# Designing an antibody Fv against ribosomal protein uS8

The target is small ribosomal subunit protein uS8 from Mesangiospermae.

Target sequence: MVRISVLNDALKSMFNAEKRGKRQVMIRPSSKVIIKFLIVMQKHGYIGEFEYVDDHRSGKIVVELNGRLNKCGVISPRFDVGVKEIEGWTARLLPSRQFGYIVLTTSAGIMDHEEARRKNVGGKVLGFFY

Starting heavy chain (HC) and light chain (LC), each numbered sequentially: VH: QVQLQESGPGLVKPSETLSLTCTVSGFSIQFHFWHWVRQAPGKGLEWLGVIFDEEFRWYNTPFTSRLTISVDTSKNQFSLKLSSVTAADTAVYYCARFGNLGLSHWGQGTLVTVSS VL: EIVLTQSPDFQSVTPKEKVTITCRASQSVDRRLHWYQQKPDQSPKLLIKHASELMSGIPSRFSGSGSGTDFTLTINSLEAEDAATYYCQQHINFLSTFGQGTKLEIK

Co-folded model of the target and the binder:
């Protein structure tokens, strides 16, 4: 529960900063879940580079924004999703089959829905971005 | 102050595995992206790969079959293994940290020679 | 795969003159283009991040410009200590590539 609200605040902050045309956003507190969500976003080119900064507390993340992020958010609660159910989730959450990604937490780690399908793993829905 | 130091054998026989370790001091290895870059004598820089943790490793395409990058958080180290080496793998090997939104921290580099 | 092509490969220059080095990307890298200086027998040193942002401690005679595919590193008044090889580097989607390098020598 605490991790869901922290991730939600981070994604809201990124969305709001992107909407205002900012080149960077600072996210705090940081968490491993947030960083792994950002890895998926950067892998697909929806954000630029980011850096964790140890402030000897909960940490900070500086994220470069590139104008490609239209929306992102968490899904609560974290519904269980089998591999065969992934297509239904993409139809409900994403603007089209060719745009955007669903982020899952799986036994093999945090990944997008395409990677989960390739690895034939299911998990829980964390959120989405497009 | 962050310091990175490469270590490992300076001579490796052809067809064997090149193994290097980067020791990080003054800075925790966790939650950062760690890179390996090499430079053949008289040549340019060549990016090899990056590691964040056991679940995230990305290698330059020519090296995907031969390269393994790993991290040991208890020793504050990350490492490189390159299998089936040839003379073409002779180079200075650098470890680096992605910081200040760029590769801002580099080790001193270590020469590895592949020769009989 | 994104290829970075630098020009020139080599340049012999006179102190106090202006030097311009270019880097062209095969695809847009937006502003995620970084410049490094490497002196003989030394590790590379980050000079400029994000095309134009000068790193702390780097002399103001260095500047960078560009966006998308075409980038320039400029040294406005060359000093002898600037003799080095210069590399551009891009980092898109965790894939990184370097340009082939530009070697500057003092006449």
């Amino acid at each position: 529960m605490v991790r869901i609200s922290v991730l939600n605040d981070a994604l809201k902050s990124m969305f709001n900063a992107e909407k205002r045309g900012k080149r960077q956003v600072m996210i705090r507190p940081s968490s491993k879940v947030i960083i792994k969500f950002l890895i998926v976003m950067q892998k697909h080119g929806y954000i630029g580079e980011f850096e964790y900064v140890d402030d000897h507390r909960s940490g900070k993340i500086v994220v470069e924004l590139n104008g490609r992020l239209n929306k992102c958010g968490v899904i609560s609660p974290r519904f269980d999703v089998g591999v065969k159910e992934i297509e239904g989730w993409t139809a409900r959450l994403l603007p089209s089959r060719q745009f955007g990604y669903i982020v899952l937490t799986t036994s093999a780690g945090i990944m997008d829905h395409e990677e989960a399908r390739r690895k034939n793993v299911g998990g829980k829905v964390l959120g989405f971005f497009y | 102050q962050v310091q990175l130091q490469e270590s490992g054998p300076g001579l490796v026989k052809p067809s064997e595995t090149l193994s290097l370790t980067c020791t990080v001091s003054g800075f925790s290895i966790q939650f950062h992206f760690w890179h390996w870059v090499r430079q053949a004598p008289g040549k340019g820089l060549e990016w090899l790969g990056v590691i964040f943790d056991e679940e995230f490793r990305w290698y330059n395409t020519p090296f995907t079959s031969r390269l393994t990058i790993s991290v040991d958080t208890s020793k504050n180290q990350f490492s490189l293994k390159l299998s089936s080496v040839t003379a073409a793998d002779t180079a200075v090997y650098y470890c680096a940290r992605f910081g200040n939104l760029g590769l801002s921290h580099w080790g001193q580099g270590t020469l590895v020679t592949v020769s009989s | 795969e994104i290829v970075l092509t630098q020009s020139p490969d080599f340049q012999s220059v006179t102190p106090k003159e202006k030097v311009t080095i270019t880097c062209r990307a095969s695809q847009s890298v937006d502003r995620r283009l970084h410049w490094y200086q490497q002196k003989p027998d030394q590790s590379p040193k980050l000079l400029i991040k994000h095309a134009s942002e000068l790193m702390s401690g780097i002399p103001s005679r260095f500047s960078g410009s560009g966006s998308g595919t075409d980038f320039t590193l400029t040294i406005n008044s060359l000093e002898a200590e600037d003799a080095a090889t210069y590399y551009c580097q891009q980092h898109i989607n965790f894939l990184s590539t370097f340009g082939q390098g530009t070697k500057l020598e003092i006449k």

All structures and binding outcomes here are computed predictions, not measurements.

## The HC loops and their LC neighbours

Problem 1. What does HC Phe33→Thr do in CDR-H1?

Solution. It is predicted to be tolerated, with no clear gain, so the start remains the working design. Threonine loses the ring's packing on target Ile39 and Phe50, while HC Phe56 reaches target Val40, perhaps compensating.

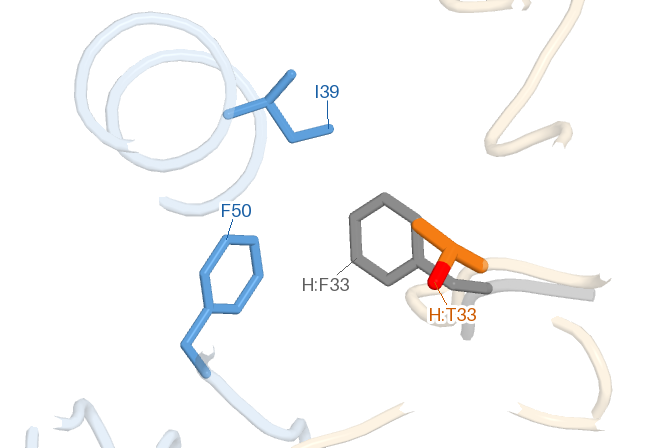
HC Phe33→Thr, with the old side chain gray, the new one orange, and target Ile39 and Phe50 blue. Here and below, any dashes link polar atoms that lie close in one sampled model; only those that persist from model to model count as bonds in the text.

Problem 2. How does HC Phe33→Trp + LC Arg31→Tyr fare?

Solution. Computed binding goes down, and neither edit stays. Tryptophan retains target Ile39 but loses Phe50. In CDR-L1, tyrosine removes a positive charge near target Arg23 and hydrogen-bonds to Glu64. Elsewhere, HC Asp53 loses its salt bridge to target Lys32. Either edit could be responsible.

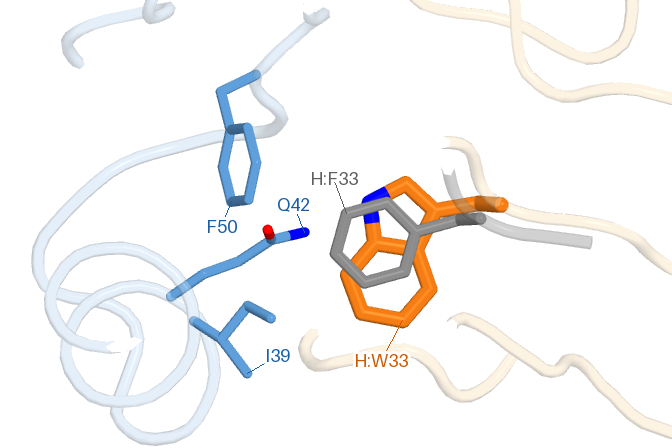
HC Phe33→Trp beside target Ile39, Gln42 and Phe50.

Problem 3. What follows from HC Phe52→Met + HC Arg97→Ala?

Solution. The pair is predicted to be very damaging and is dropped. Phe52 in CDR-H2 normally rests on target Ile35 and Ile39, and Arg97 in CDR-H3 pairs with target Glu51. With both ring and charge removed, the model cannot place the antibody reliably.

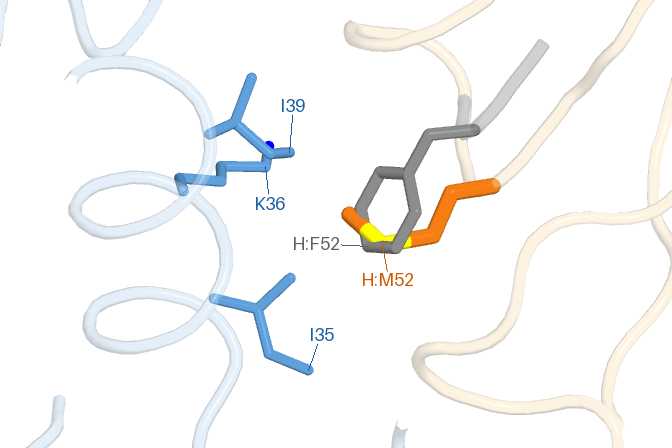
HC Phe52→Met with target Ile35, Lys36 and Ile39.

Problem 4. What happens with HC Phe33→Trp + LC Phe94→Tyr?

Solution. This variant is far less likely to bind, by the model, and is discarded. In the working design, Phe94 of CDR-L3 lies against target Ile39, Gln42 and Lys43, and HC Phe33 shares that isoleucine. Enlarging both may crowd the site, but the pose is too uncertain to tell.

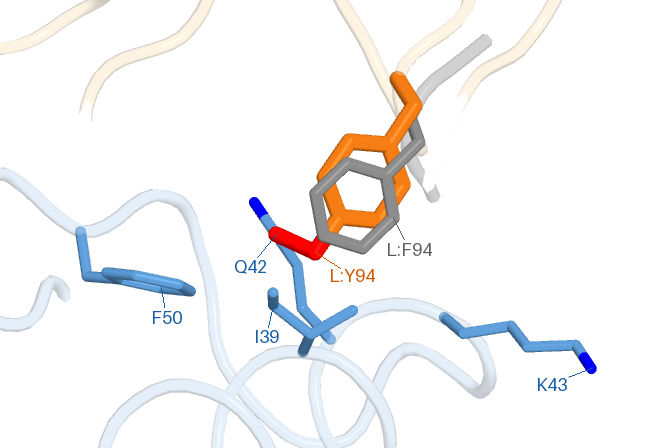
LC Phe94→Tyr among target Ile39, Gln42, Lys43 and Phe50.

## Around the target helix

Problem 5. Where does HC Phe56→Asp + HC Phe98→Gln lead?

Solution. Computed binding goes up, and both edits enter the working design. Asp56 in CDR-H2 still touches target Ile39 and adds salt bridges to Lys36 and Lys43. In CDR-H3, Gln98 gives up the ring's contact with target Glu49, and HC Arg97 loses its salt bridge. An acid facing the lysine-rich helix plausibly outweighs these losses, though this round does not isolate it.

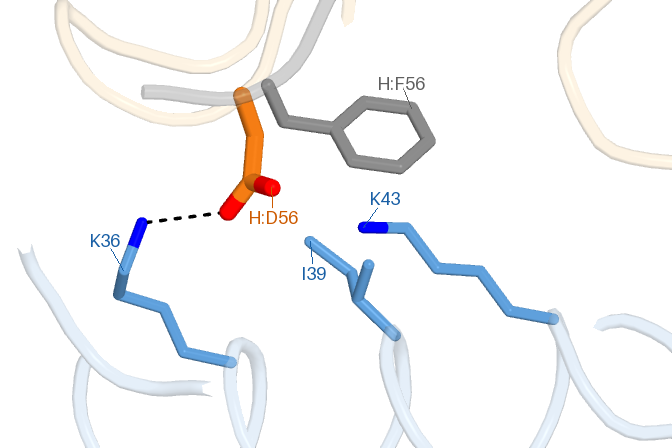
HC Phe56→Asp with target Lys36, Ile39 and Lys43.

Problem 6. What is the effect of HC Phe31→Asn + LC Phe94→Leu?

Solution. The combination is predicted to be severely harmful and is left behind. It removes the CDR-H1 ring that covers target Lys32, Ile35 and Tyr52, along with the LC ring farther along the helix. Lost packing is a likely cause, although no dependable structure emerges.

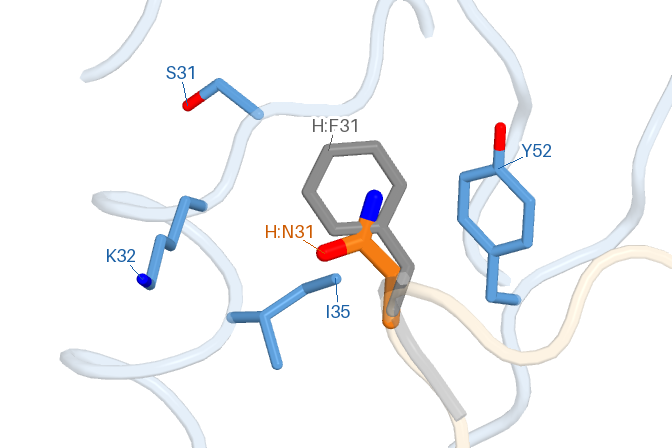
HC Phe31→Asn near target Lys32, Ile35 and Tyr52.

Problem 7. How does HC Phe52→Leu compare with the working design?

Solution. Computed binding falls sharply, so phenylalanine stays. Its ring spans target Ile35, Lys36 and Ile39, whereas the leucine variant has no trustworthy placement. Since leucine is also hydrophobic, the ring's size and flat shape probably matter.

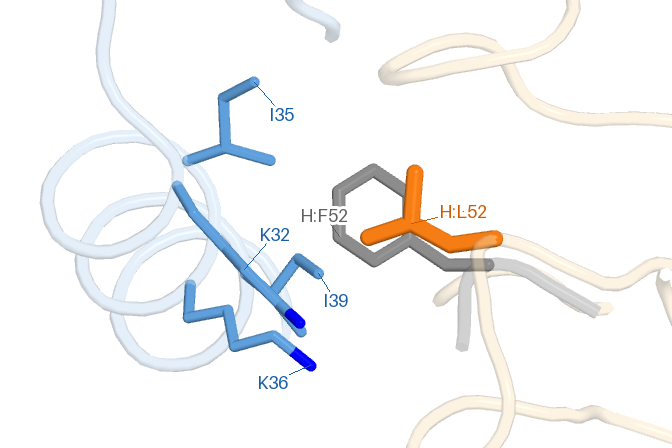
HC Phe52→Leu beside target Ile35, Lys36 and Ile39.

Problem 8. What comes of HC His32→Ile + HC Trp58→Met?

Solution. By the model, binding becomes much less likely, and both edits are rejected. His32 in CDR-H1 ordinarily meets target Tyr52, while Trp58 in CDR-H2 covers target Ile39 and Lys43. Nonaromatic replacements may fit these surfaces poorly, but their contacts cannot be read with confidence.

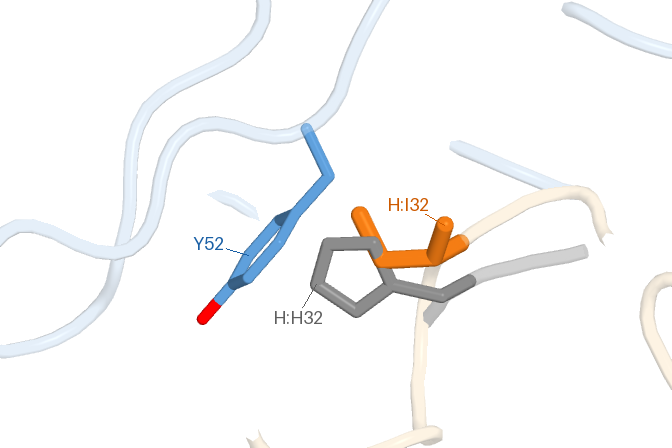
HC His32→Ile next to target Tyr52.

## CDR-H3 and the LC loops

Problem 9. What does HC Leu101→Phe do in CDR-H3?

Solution. It is predicted to be advantageous and joins the working design. Leucine touches only target Glu49, while phenylalanine extends across Glu49, Phe50 and Glu51, with a backbone hydrogen bond to Glu51. LC His50 also gains a hydrogen bond to target Glu49. The broader side chain seems to seat the loop better on this strand.

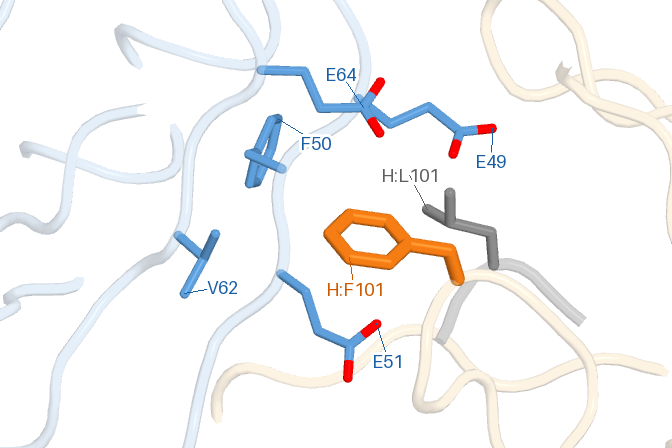
HC Leu101→Phe with target Glu49, Phe50 and Glu51.

Problem 10. How does CDR-L3 respond to LC Asn93→Pro + LC Phe94→His?

Solution. Computed binding declines, and the pair is set aside. Proline touches target Gln42 but cannot supply asparagine's hydrogen bond to the Lys43 backbone. Histidine keeps target Ile39 and hydrogen-bonds to Gln42, yet loses Lys43. HC Asp56 lets go of that lysine too, suggesting that its release is costly.

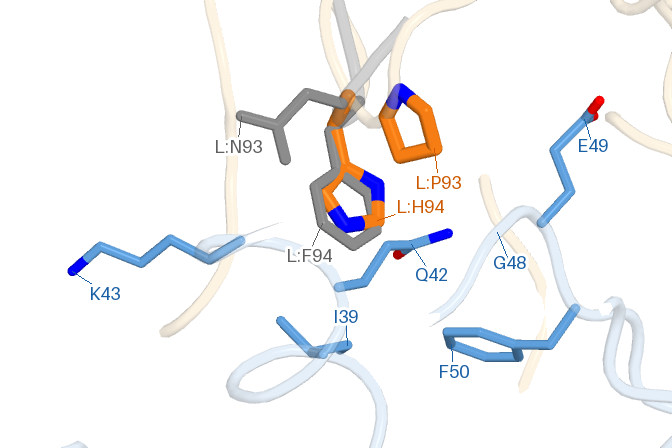
LC Asn93→Pro + LC Phe94→His near target Ile39, Gln42 and Lys43.

Problem 11. What results from HC Gln98→Phe + LC Arg32→Thr?

Solution. Together they are predicted to be helpful, and both are carried forward. The restored HC Phe98 packs against target Glu49, which the shorter LC Thr32 still touches. LC His34 gains a hydrogen bond to that glutamate, LC Asp30 pairs with target Arg68, and HC Phe101 reaches target Val62. The benefit cannot be assigned to either edit alone.

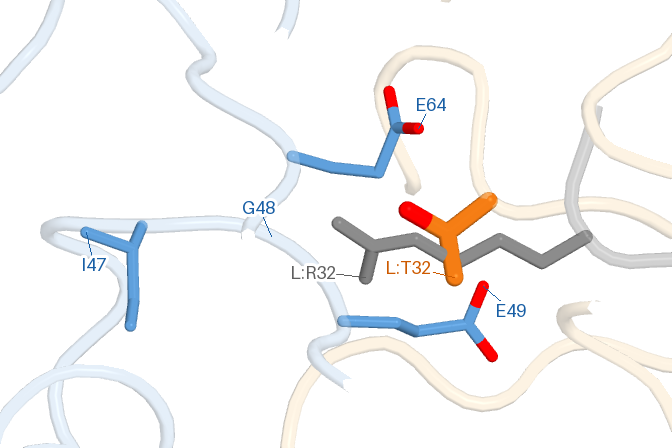
LC Arg32→Thr with target Ile47, Gly48, Glu49 and Glu64.

## Rings and charges across helix and strands

Problem 12. How does HC Phe31→Lys + HC Phe52→Asn turn out?

Solution. Computed binding drops steeply, and the working design stands. Lys31 keeps target Tyr52 and hydrogen-bonds to the Ser58 backbone, but leaves Lys32 and Ile35. HC Asn52 only grazes the helix, and HC Asp53 loses its salt bridges. The polar replacements apparently cannot make up for the rings' packing.

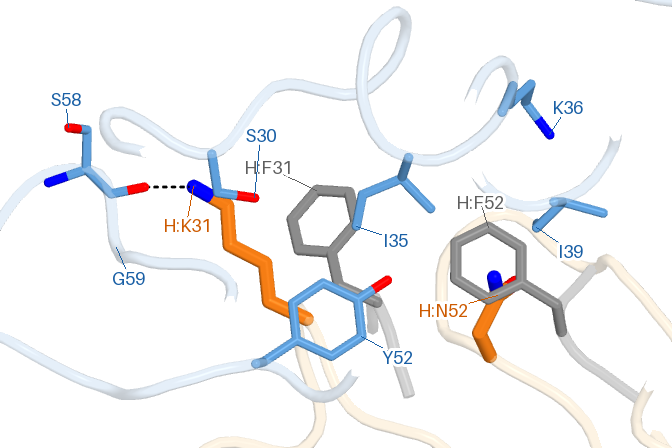
HC Phe31→Lys + HC Phe52→Asn among target Ile35, Ile39, Tyr52 and Ser58.

Problem 13. What about HC Phe52→Leu + HC Phe101→Tyr?

Solution. This pair is predicted to be highly damaging and is not kept. Tyr101 preserves most of the strand packing and adds hydrogen bonds to target Glu64 and the Val62 backbone. HC Leu52, however, scarcely reaches target Ile35, Lys36 and Ile39. Round 7 makes leucine the likelier cause, leaving tyrosine's own effect unknown.

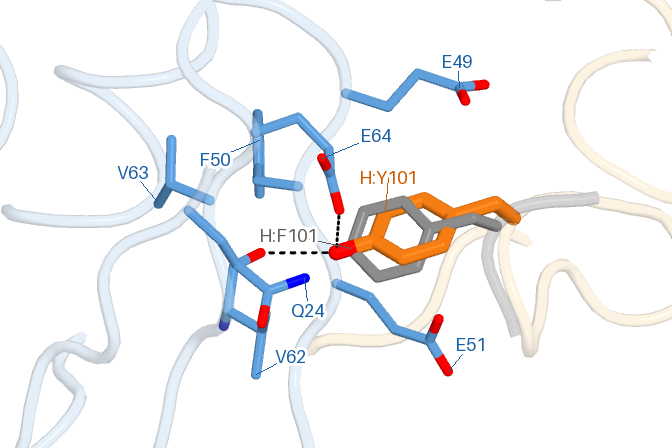
HC Phe101→Tyr beside target Glu49, Glu51, Val62 and Glu64.

Problem 14. What changes with HC Glu55→Tyr + HC Phe98→Arg?

Solution. The model makes binding less likely, so neither edit is adopted. Tyr55 in CDR-H2 trades a salt bridge with target Lys36 for packing on Ala108. HC Arg98 pairs with target Glu49 and hydrogen-bonds to the Phe50 backbone, but LC His34 and LC Ile92 lose hydrogen bonds. The new contacts may not repay those displaced.

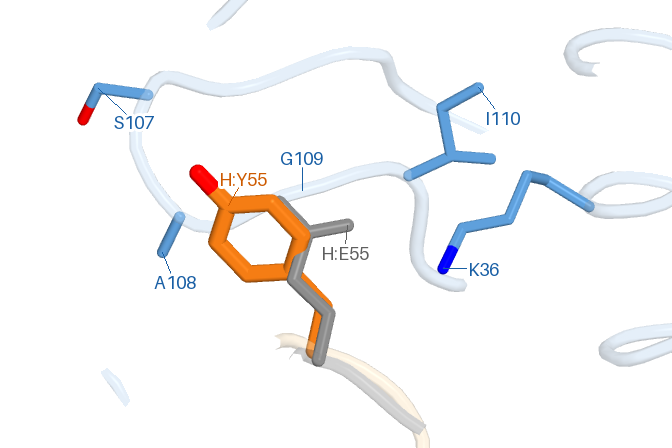
HC Glu55→Tyr with target Lys36 and Ala108.

Problem 15. What does HC Asp53→Arg do in CDR-H2?

Solution. It is predicted to be harmful, and aspartate remains. Salt bridges to target Lys32 and Lys36 give way to packing and a hydrogen bond with Tyr52, while HC Phe31 slides off the helix. Repulsion from the lysines could explain the shift.

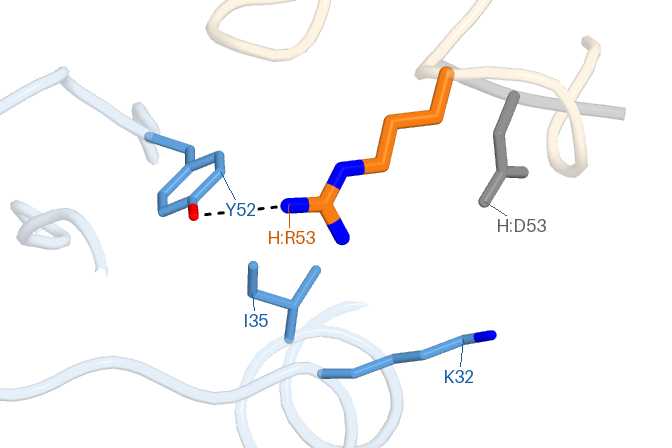
HC Asp53→Arg near target Lys32, Ile35 and Tyr52, with the old binder laid onto the new pose.

Problem 16. How does HC Phe101→His + LC Arg31→Asp fare?

Solution. Computed binding goes down, leaving the working design unchanged. LC Asp31 turns a like-charge encounter with target Arg23 into a salt bridge. HC His101, though, keeps only target Glu64 from phenylalanine's broad footprint, which is probably the larger effect.

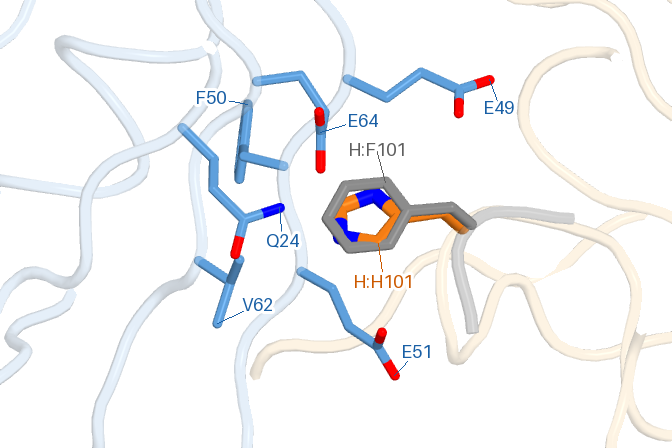
HC Phe101→His with target Glu49, Phe50, Glu51, Val62 and Glu64.

## The whole interface

The best design comes from round 11 and differs from the start by HC Phe56→Asp + HC Leu101→Phe + LC Arg32→Thr. By the model, it is far more likely to bind than the start, and its interface is confidently predicted.

Final sequences: VH: QVQLQESGPGLVKPSETLSLTCTVSGFSIQFHFWHWVRQAPGKGLEWLGVIFDEEDRWYNTPFTSRLTISVDTSKNQFSLKLSSVTAADTAVYYCARFGNFGLSHWGQGTLVTVSS VL: EIVLTQSPDFQSVTPKEKVTITCRASQSVDRTLHWYQQKPDQSPKLLIKHASELMSGIPSRFSGSGSGTDFTLTINSLEAEDAATYYCQQHINFLSTFGQGTKLEIK

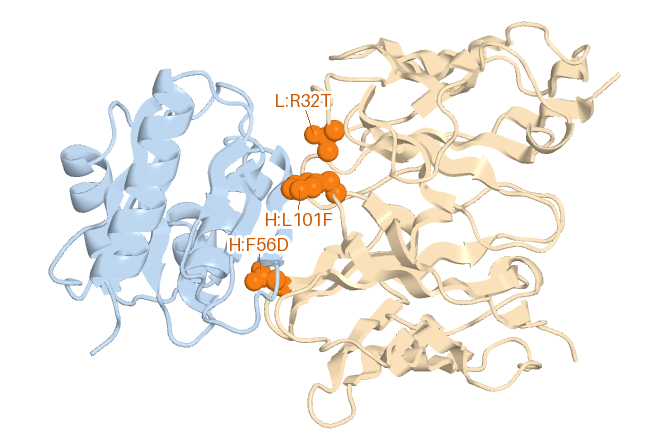
The final complex, with the target pale blue, the binder pale orange, and side chains that differ from the start as orange spheres.

The predictions favor aromatic rings against the target helix around Ile35 and Ile39. The case is clearest for HC Phe52, while support for HC Phe31, HC Trp58 and LC Phe94 comes from paired edits. HC position 33 tolerates threonine. Acids at HC positions 53, 55 and 56 suit the helix's lysines.

On the target strands, the predictions favor HC Phe101, with HC Phe98, LC Thr32 and the LC histidines gathered around target Glu49. They argue against removing the ring at HC position 52, putting a positive charge at HC position 53, loosening the hold on target Lys43, or giving up broad packing for a new polar contact.